Designing a minibinder against a SnoaL-like domain-containing protein

The target is a SnoaL-like domain-containing protein: MSTTSTETETETEAETETEASVAAGVHRAVAAYAQALDAGRTDDLADLFAPDGVAEIAGMATFEGQDAIREGFAGFAPAAPQLHLVANTVLTSYTDEEATAVSDLAFFQRGESGWTVQLVGRYDDTLGLHDGVWKFRRRVTTFRS

The starting minibinder is: MKLSAKDVIVRMIHAIDTGDEEELEFLLKYVKENNVFPAKAFPERIIEIIEEAIEEIRKEKAQ

Co-folded model of the target and the binder:
């Protein structure tokens, strides 16, 4: 029994809808992370990770699970105005329940002379769908020298 | 004035990039003397990074 062109078009449309749905969830999680971090909302930051999710700052620290992430990132709460600007997010692989993505980041702080970039880096992310919400399974932050 | 954990990390990365031994020695003392990081294992790793960087700078000067 041969597959018709209608069935093929339906599969292509479902794949396009899946990619768009995954991309929307991934971009939401990536943006929410920066917002929570810059606002010092450490509980919200931890909640963006799966219960057993991992946050790694390459070469410096690894925090396994939401409690460790909350405790570890409490020290990064802003003492002065700061901004993590995230861009160039690319969905590198996906299914309807798992995804990987990469992003660029620039970290700015406000000083007496205005906003200046302090660090440039990259996120390498693995995400999963948890109760209808895309959450980080692993986020690796790497700073470029 | 008090340095946040982020302040220490930013300054450490900059000092390593520029070979600023004096800044690294200041940061090392600061981290040892102040409770900058809430997670217990975090300060030990930062201290290791700074100590390794100071040693590399000194080795280059000794050549």
């Amino acid at each position: 029994m041969s597959t018709t062109s209608t069935e093929t078009e339906t599969e292509t449309e479902a794949e396009t809808e899946t990619e768009a749905s995954v991309a929307a969830g991934v971009h939401r999680a990536v943006a929410a992370y920066a917002q929570a971090l810059d606002a010092g909302r450490t509980d919200d930051l931890a909640d963006l990770f799966a219960p057993d999710g991992v946050a790694e700052i390459a070469g410096m620290a690894t925090f396994e699970g939401q409690d460790a992430i909350r405790e570890g990132f409490a020290g990064f709460a802003p003492a002065a105005p700061q901004l993590h600007l995230v861009a160039n997010t690319v969905l590198t692989s996906y299914t309807d329940e798992e995804a990987t993505a990469v992003s660029d980041l620039a970290f700015f702080q406000r000083g007496e002379s205005g906003w200046t970039v302090q660090l440039v880096g990259r996120y390498d992310d693995t995400l999963g769908l948890h109760d209808g919400v895309w959450k980080f399974r692993r986020r690796v932050t790497t700073f470029r020298s | 004035m008090k340095l946040s954990a982020k302040d220490v990390i930013v300054r450490m990365i900059h000092a390593i990039d520029t070979g600023d031994e004096e800044e690294l020695e200041f940061l090392l003392k600061y981290v040892k003397e102040n409770n900058v990081f809430p997670a217990k294992a975090f300060p030990e790793r930062i201290i290791e990074i700074i100590e390794e960087a100071i040693e590399e700078i000194r080795k280059e000067k000794a050549q």

All structures and binding effects described here are computed, not measured.

Round 1 tries I9Y+V10S+P38T on the starting design, the first template. Binder I9 touches target M60 and F76, V10 meets target F107, Q118 and L119, and P38 rests against target A74 and G75. Predicted binding is greatly reduced. The variant cannot be placed reliably on the target, and no single replacement can be blamed.

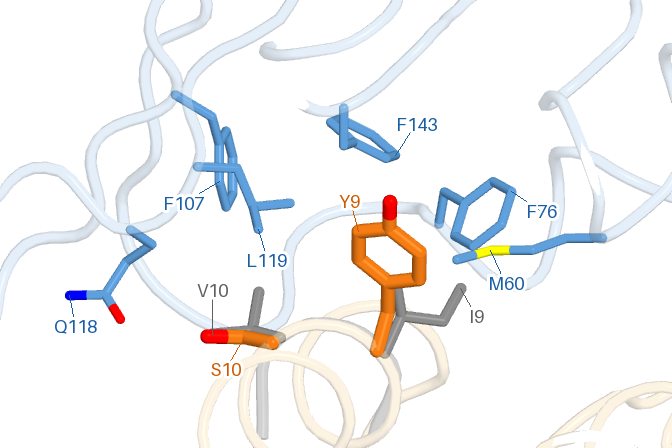
I9Y+V10S overlaid on the template's pose near target M60, F76 and F107, with old side chains gray, new ones orange and target residues blue. These views use one predicted model apiece and draw its polar contacts as dashes; the text counts only contacts that most of the models share.

Round 2 makes V10E alone, changing the first-helix valine that contacts target F107, Q118 and L119. Predicted affinity drops sharply, and no dependable binding mode emerges. Burying a carboxylate against phenylalanine and leucine is probably too costly.

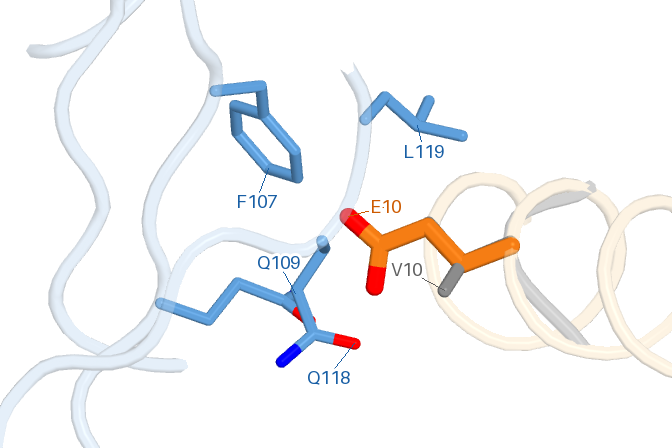
V10E overlaid on the template's pose, beside target F107, Q109, Q118 and L119.

Round 3 is I13K+D17H+R45K. Binder I13 lies against target M60, L119 and F143, D17 touches target S145, and R45 contacts target M60 and hydrogen-bonds to the G59 backbone. The variant is predicted to bind worse. Its placement is uncertain, but a lysine facing three hydrophobic residues is a plausible culprit.

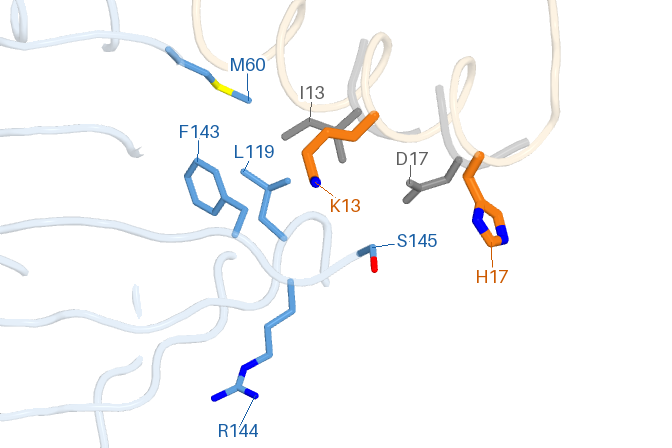
I13K+D17H with target M60, L119, F143 and S145.

Round 4 combines S4L+V10Q+A39R. Binder S4 has no lasting contact, V10 faces the target's F107 and L119 patch, and A39 grazes target F63, E71 and G72. This is expected to be a much weaker binder, again without a trustworthy pose. The result fits a dislike of polar residues at position 10, though only V10E tests that alone.

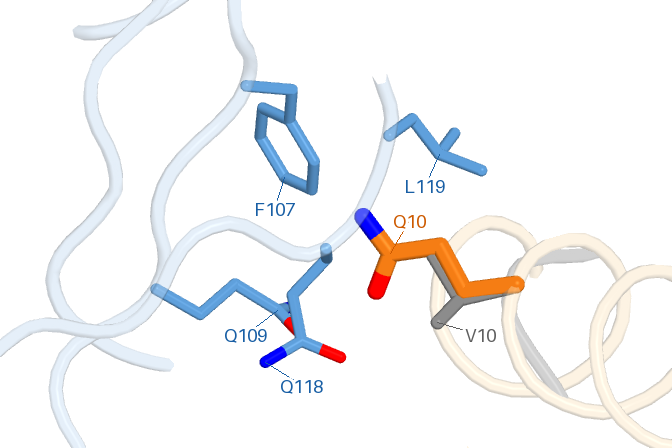
V10Q overlaid on the template's pose, beside target F107, Q109, Q118 and L119.

Round 5 tests K6M. The binder's lysine lies along target F76 and F107 and hydrogen-bonds to H84. Predicted binding is greatly improved, and this becomes the template. Methionine keeps both phenylalanines and adds target F143. Among other shifts, binder I9 also reaches F143 and A5 gains a backbone hydrogen bond with target G75, while binder I13 and I49 lose target M60. Removing a charge from this aromatic site likely outweighs the lost hydrogen bond.

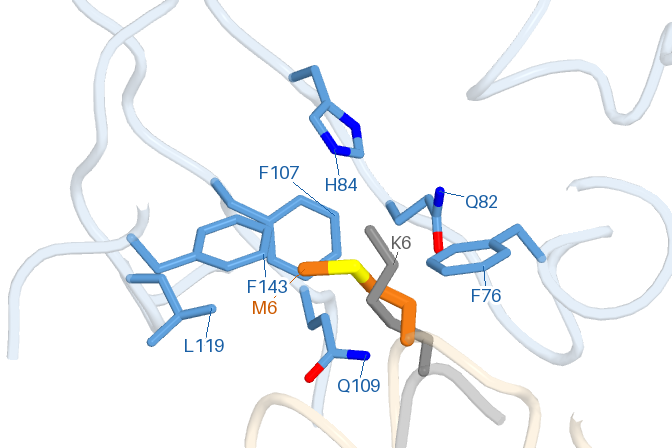
K6M among target F76, H84, F107 and F143.

Round 6 brings V10A+H14Q+A53G. Binder V10 touches target F107, Q118 and L119, H14 hydrogen-bonds to the Q118 backbone, and A53 has no stable contact. Predicted affinity increases, and all three join the template. Binder A10 still meets F107 and L119, Q14 bonds to both the backbone and side chain of Q118, and M6 gains target H84. The added hydrogen bond or a closer fit around alanine may help, but their effects are not separated.

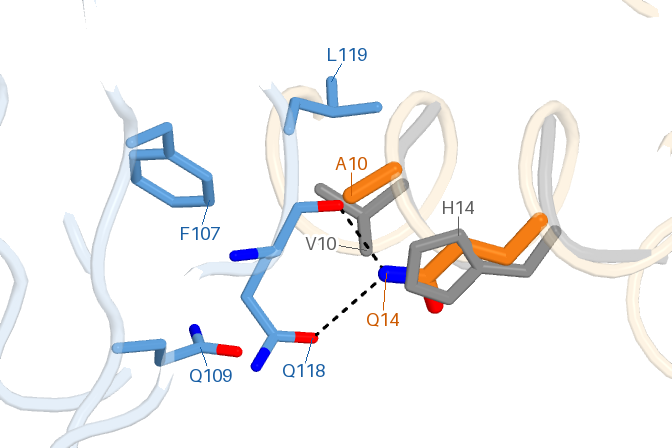
V10A+H14Q with target F107, Q109, Q118 and L119.

Round 7 is D17N+P43R. Binder D17 sits against target S145, while P43, in the third helix, makes no steady contact. The model finds the variant more likely to bind, so both are carried forward. N17 keeps the S145 contact, binder F42 gains target I57, and binder A39 loses target F63. Removing proline may let neighboring F42 settle better, though the pair leaves the cause open.

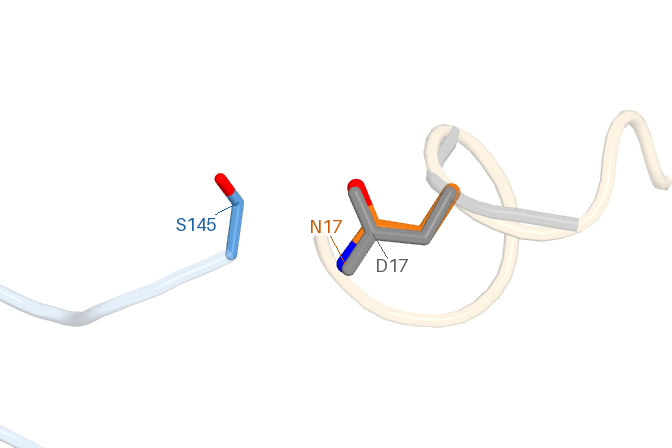
D17N beside target S145.

Round 8 tries A5Q+Q14L+V36T. Binder A5 sits on target G75 and F76, Q14 bonds to target Q118, and V36 skims G75. Predicted binding is reduced. Q5 adds a hydrogen bond to the target's G72 backbone and T36 behaves like the valine, but L14 loses touch with the target. Leucine's side chain cannot hydrogen-bond to Q118, which may explain the loss.

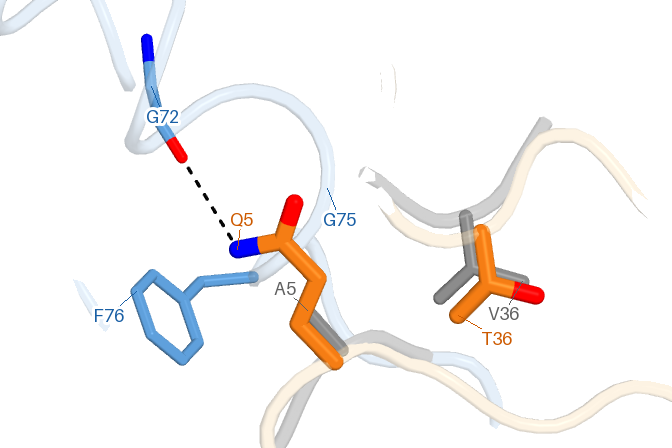
A5Q+V36T near target G72, G75 and F76.

Round 9 makes P38K+F42V+R45N. Binder P38 brushes target E71, A74 and G75, F42 nestles among target I57, M60, A61, F63 and F76, and R45 bonds to the target's G59 backbone. The variant is predicted to bind far worse. V42 reaches only A61 and F63, N45 bonds to the M60 backbone instead, and K38 stays peripheral. The space left by the missing ring is the likeliest cause.

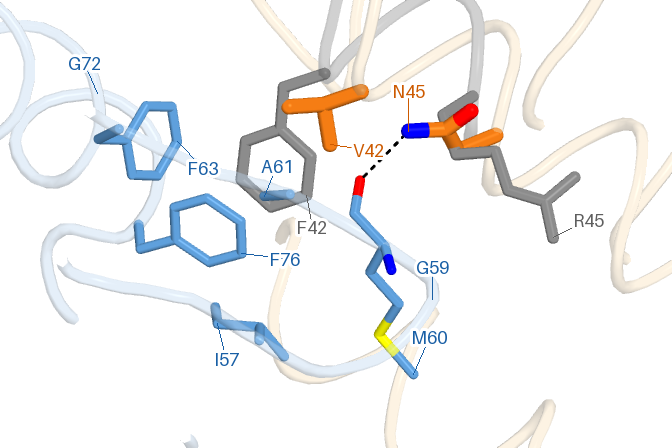
F42V+R45N with target I57, G59, M60, A61, F63 and F76.

Round 10 changes three binder loop residues with K2H+V36L+A39H. K2 and V36 lightly touch target A79 and G75 respectively, and A39 contacts target E71. Predicted binding is essentially unchanged, so the template stays. H2 settles against A79 and H39 adds target F63, but these edge contacts seem to be worth little.

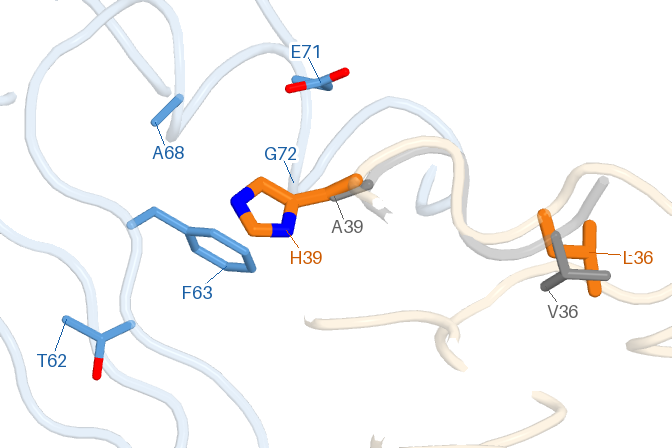
V36L+A39H with target F63, E71 and G72.

Round 11 pairs A5L+A39R. Binder A5 contacts target G75 and F76, with a backbone hydrogen bond to G75, and A39 meets target E71. Predicted affinity decreases steeply. R39 forms a salt bridge with E71, yet the backbone bond at position 5 disappears and binder M6 loses target H84 and F143. Added bulk at either position may unseat the first helix.

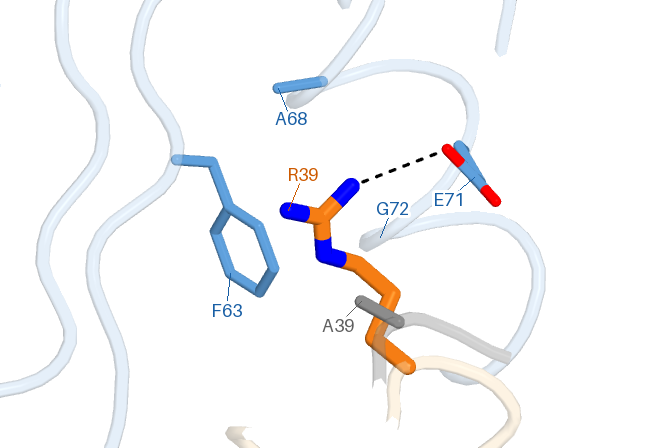
A39R near target F63, A68, E71 and G72.

Round 12 is L3V+V36K+F42Y. Binder L3 and V36 graze target A79 and G75, while F42 fills the hollow around target I57, M60 and F63. This is expected to be a far weaker binder. Y42 hydrogen-bonds to the target's G72 backbone but gives up I57 and M60, and K36 has no steady contact. Accommodating the hydroxyl may pull the ring out of position, though the other replacements could contribute.

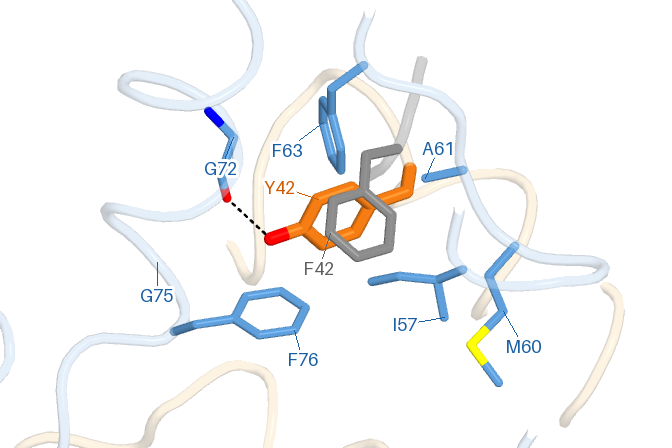
F42Y among target I57, M60, F63, G72 and F76.

Round 13 tests N17D alone, at the binder residue touching target S145. Predicted affinity stays about level, and the template keeps N17. Aspartate meets S145 only lightly. That this hardly matters points toward P43R as the source of the gain in round 7.

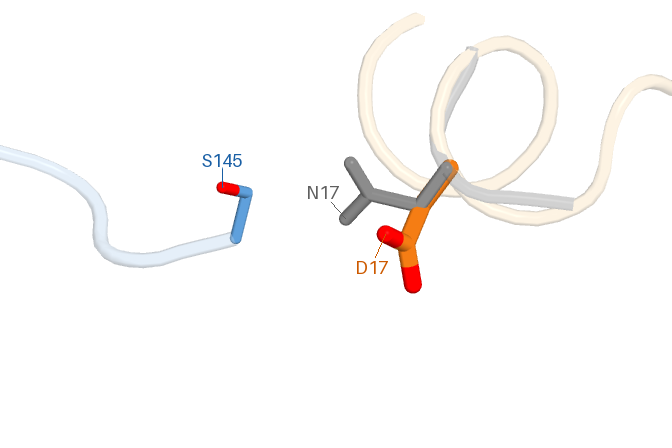
N17D beside target S145.

Round 14 combines E25L+A39V+K59R. Of these binder residues only A39 has a steady contact, with target E71. By the model, the variant is about as likely to bind as the template, which stays. V39 adds target F63 without evident benefit, and the other two remain off the interface.

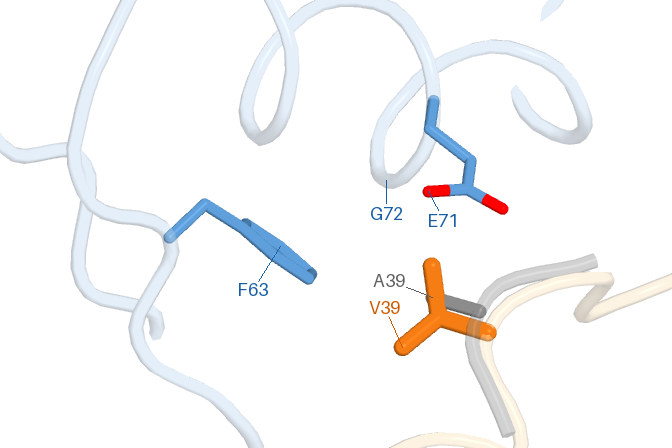
A39V near target F63, E71 and G72.

Round 15 makes M6G+I13F. Binder M6 contacts target F76, H84, F107 and F143, and I13 contacts target M60, L119 and F143. Predicted binding is reduced. F13 keeps those partners and adds target S145, whereas G6 only brushes F76 and F107. Emptying that site, with a residue that also destabilizes helices, is the more likely problem.

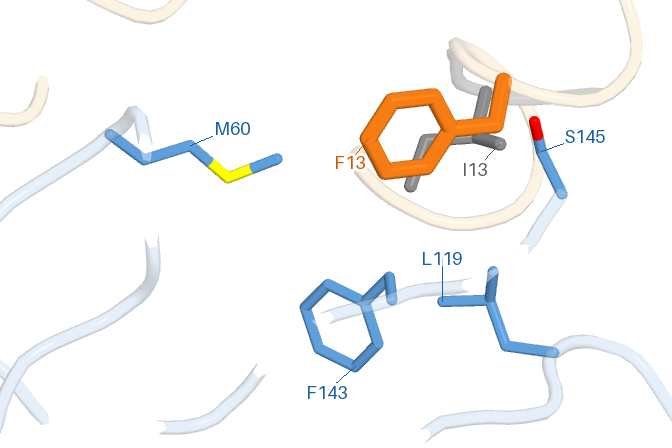
I13F with target M60, L119, F143 and S145.

Round 16 tries N17D+R43S. Binder N17 touches target S145, and R43 has no regular partner on the target. Predicted binding is about the same, and neither is adopted. D17 contacts S145 and S43 stays clear of the target. Arginine thus seems dispensable, suggesting that losing proline is what counts in round 7.

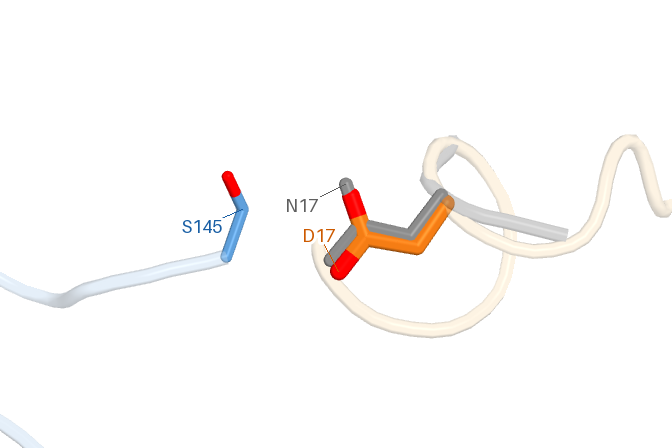
N17D next to target S145.

Round 17 is M6N+N17D+A39P. Binder M6 lies among target F76, H84, F107 and F143, N17 meets target S145, and A39 meets target E71. Predicted affinity is roughly unchanged, leaving the template in place. N6 retains only F76 and F107, D17 grazes S145, and P39 adds target G72. Since a neutral polar residue is tolerated in this combination, K6M may owe more to removing lysine than to methionine's extra contacts.

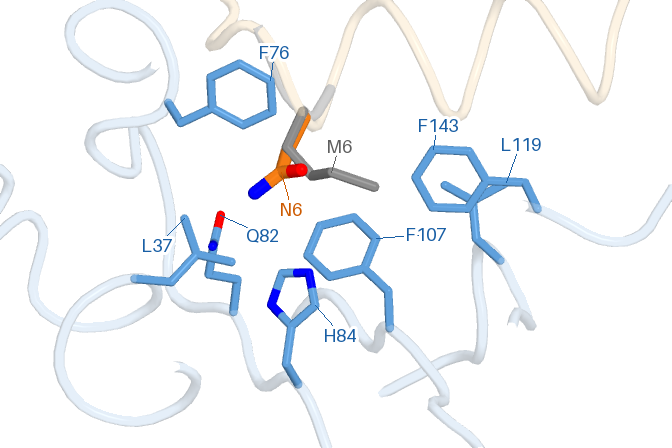
M6N among target F76, H84, F107 and F143.

The best design comes from round 7, carries K6M+V10A+H14Q+D17N+P43R+A53G, and is predicted to bind far better than the start, with a confidently modelled interface: MKLSAMDVIARMIQAINTGDEEELEFLLKYVKENNVFPAKAFRERIIEIIEEGIEEIRKEKAQ

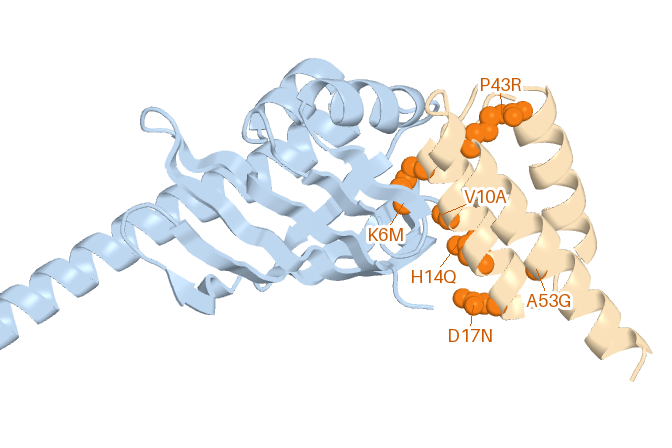
The final complex, with the target pale blue, the binder pale orange and side chains that differ from the start as orange spheres.

The predictions favor a binder whose first helix lays an uncharged, mostly hydrophobic face across target M60, F76, F107, L119 and F143. Binder M6, I9, A10 and I13 supply it. Position 6 prefers methionine to lysine, with asparagine apparently tolerated, and position 10 suits a small nonpolar residue. From the third helix, binder F42 fills the hollow by target I57 and F63. Around this core, the favored design has hydrogen bonds from binder A5 to target G75, D7 to target Q109, Q14 to target Q118, and R45 to target G59.

The clearest things to avoid are lysine at binder position 6 and glutamate at 10. Combined replacements also cast doubt on other polar residues at 10, lysine at 13, glycine at 6, bulk at 5, leucine at 14, valine or tyrosine at 42, and proline at 43. Position 17 accepts asparagine or aspartate, and 39 accepts several residues, although both variants with arginine there fare badly. Extra contacts at the rim bring no clear predicted gain, so keeping the core seated comes first.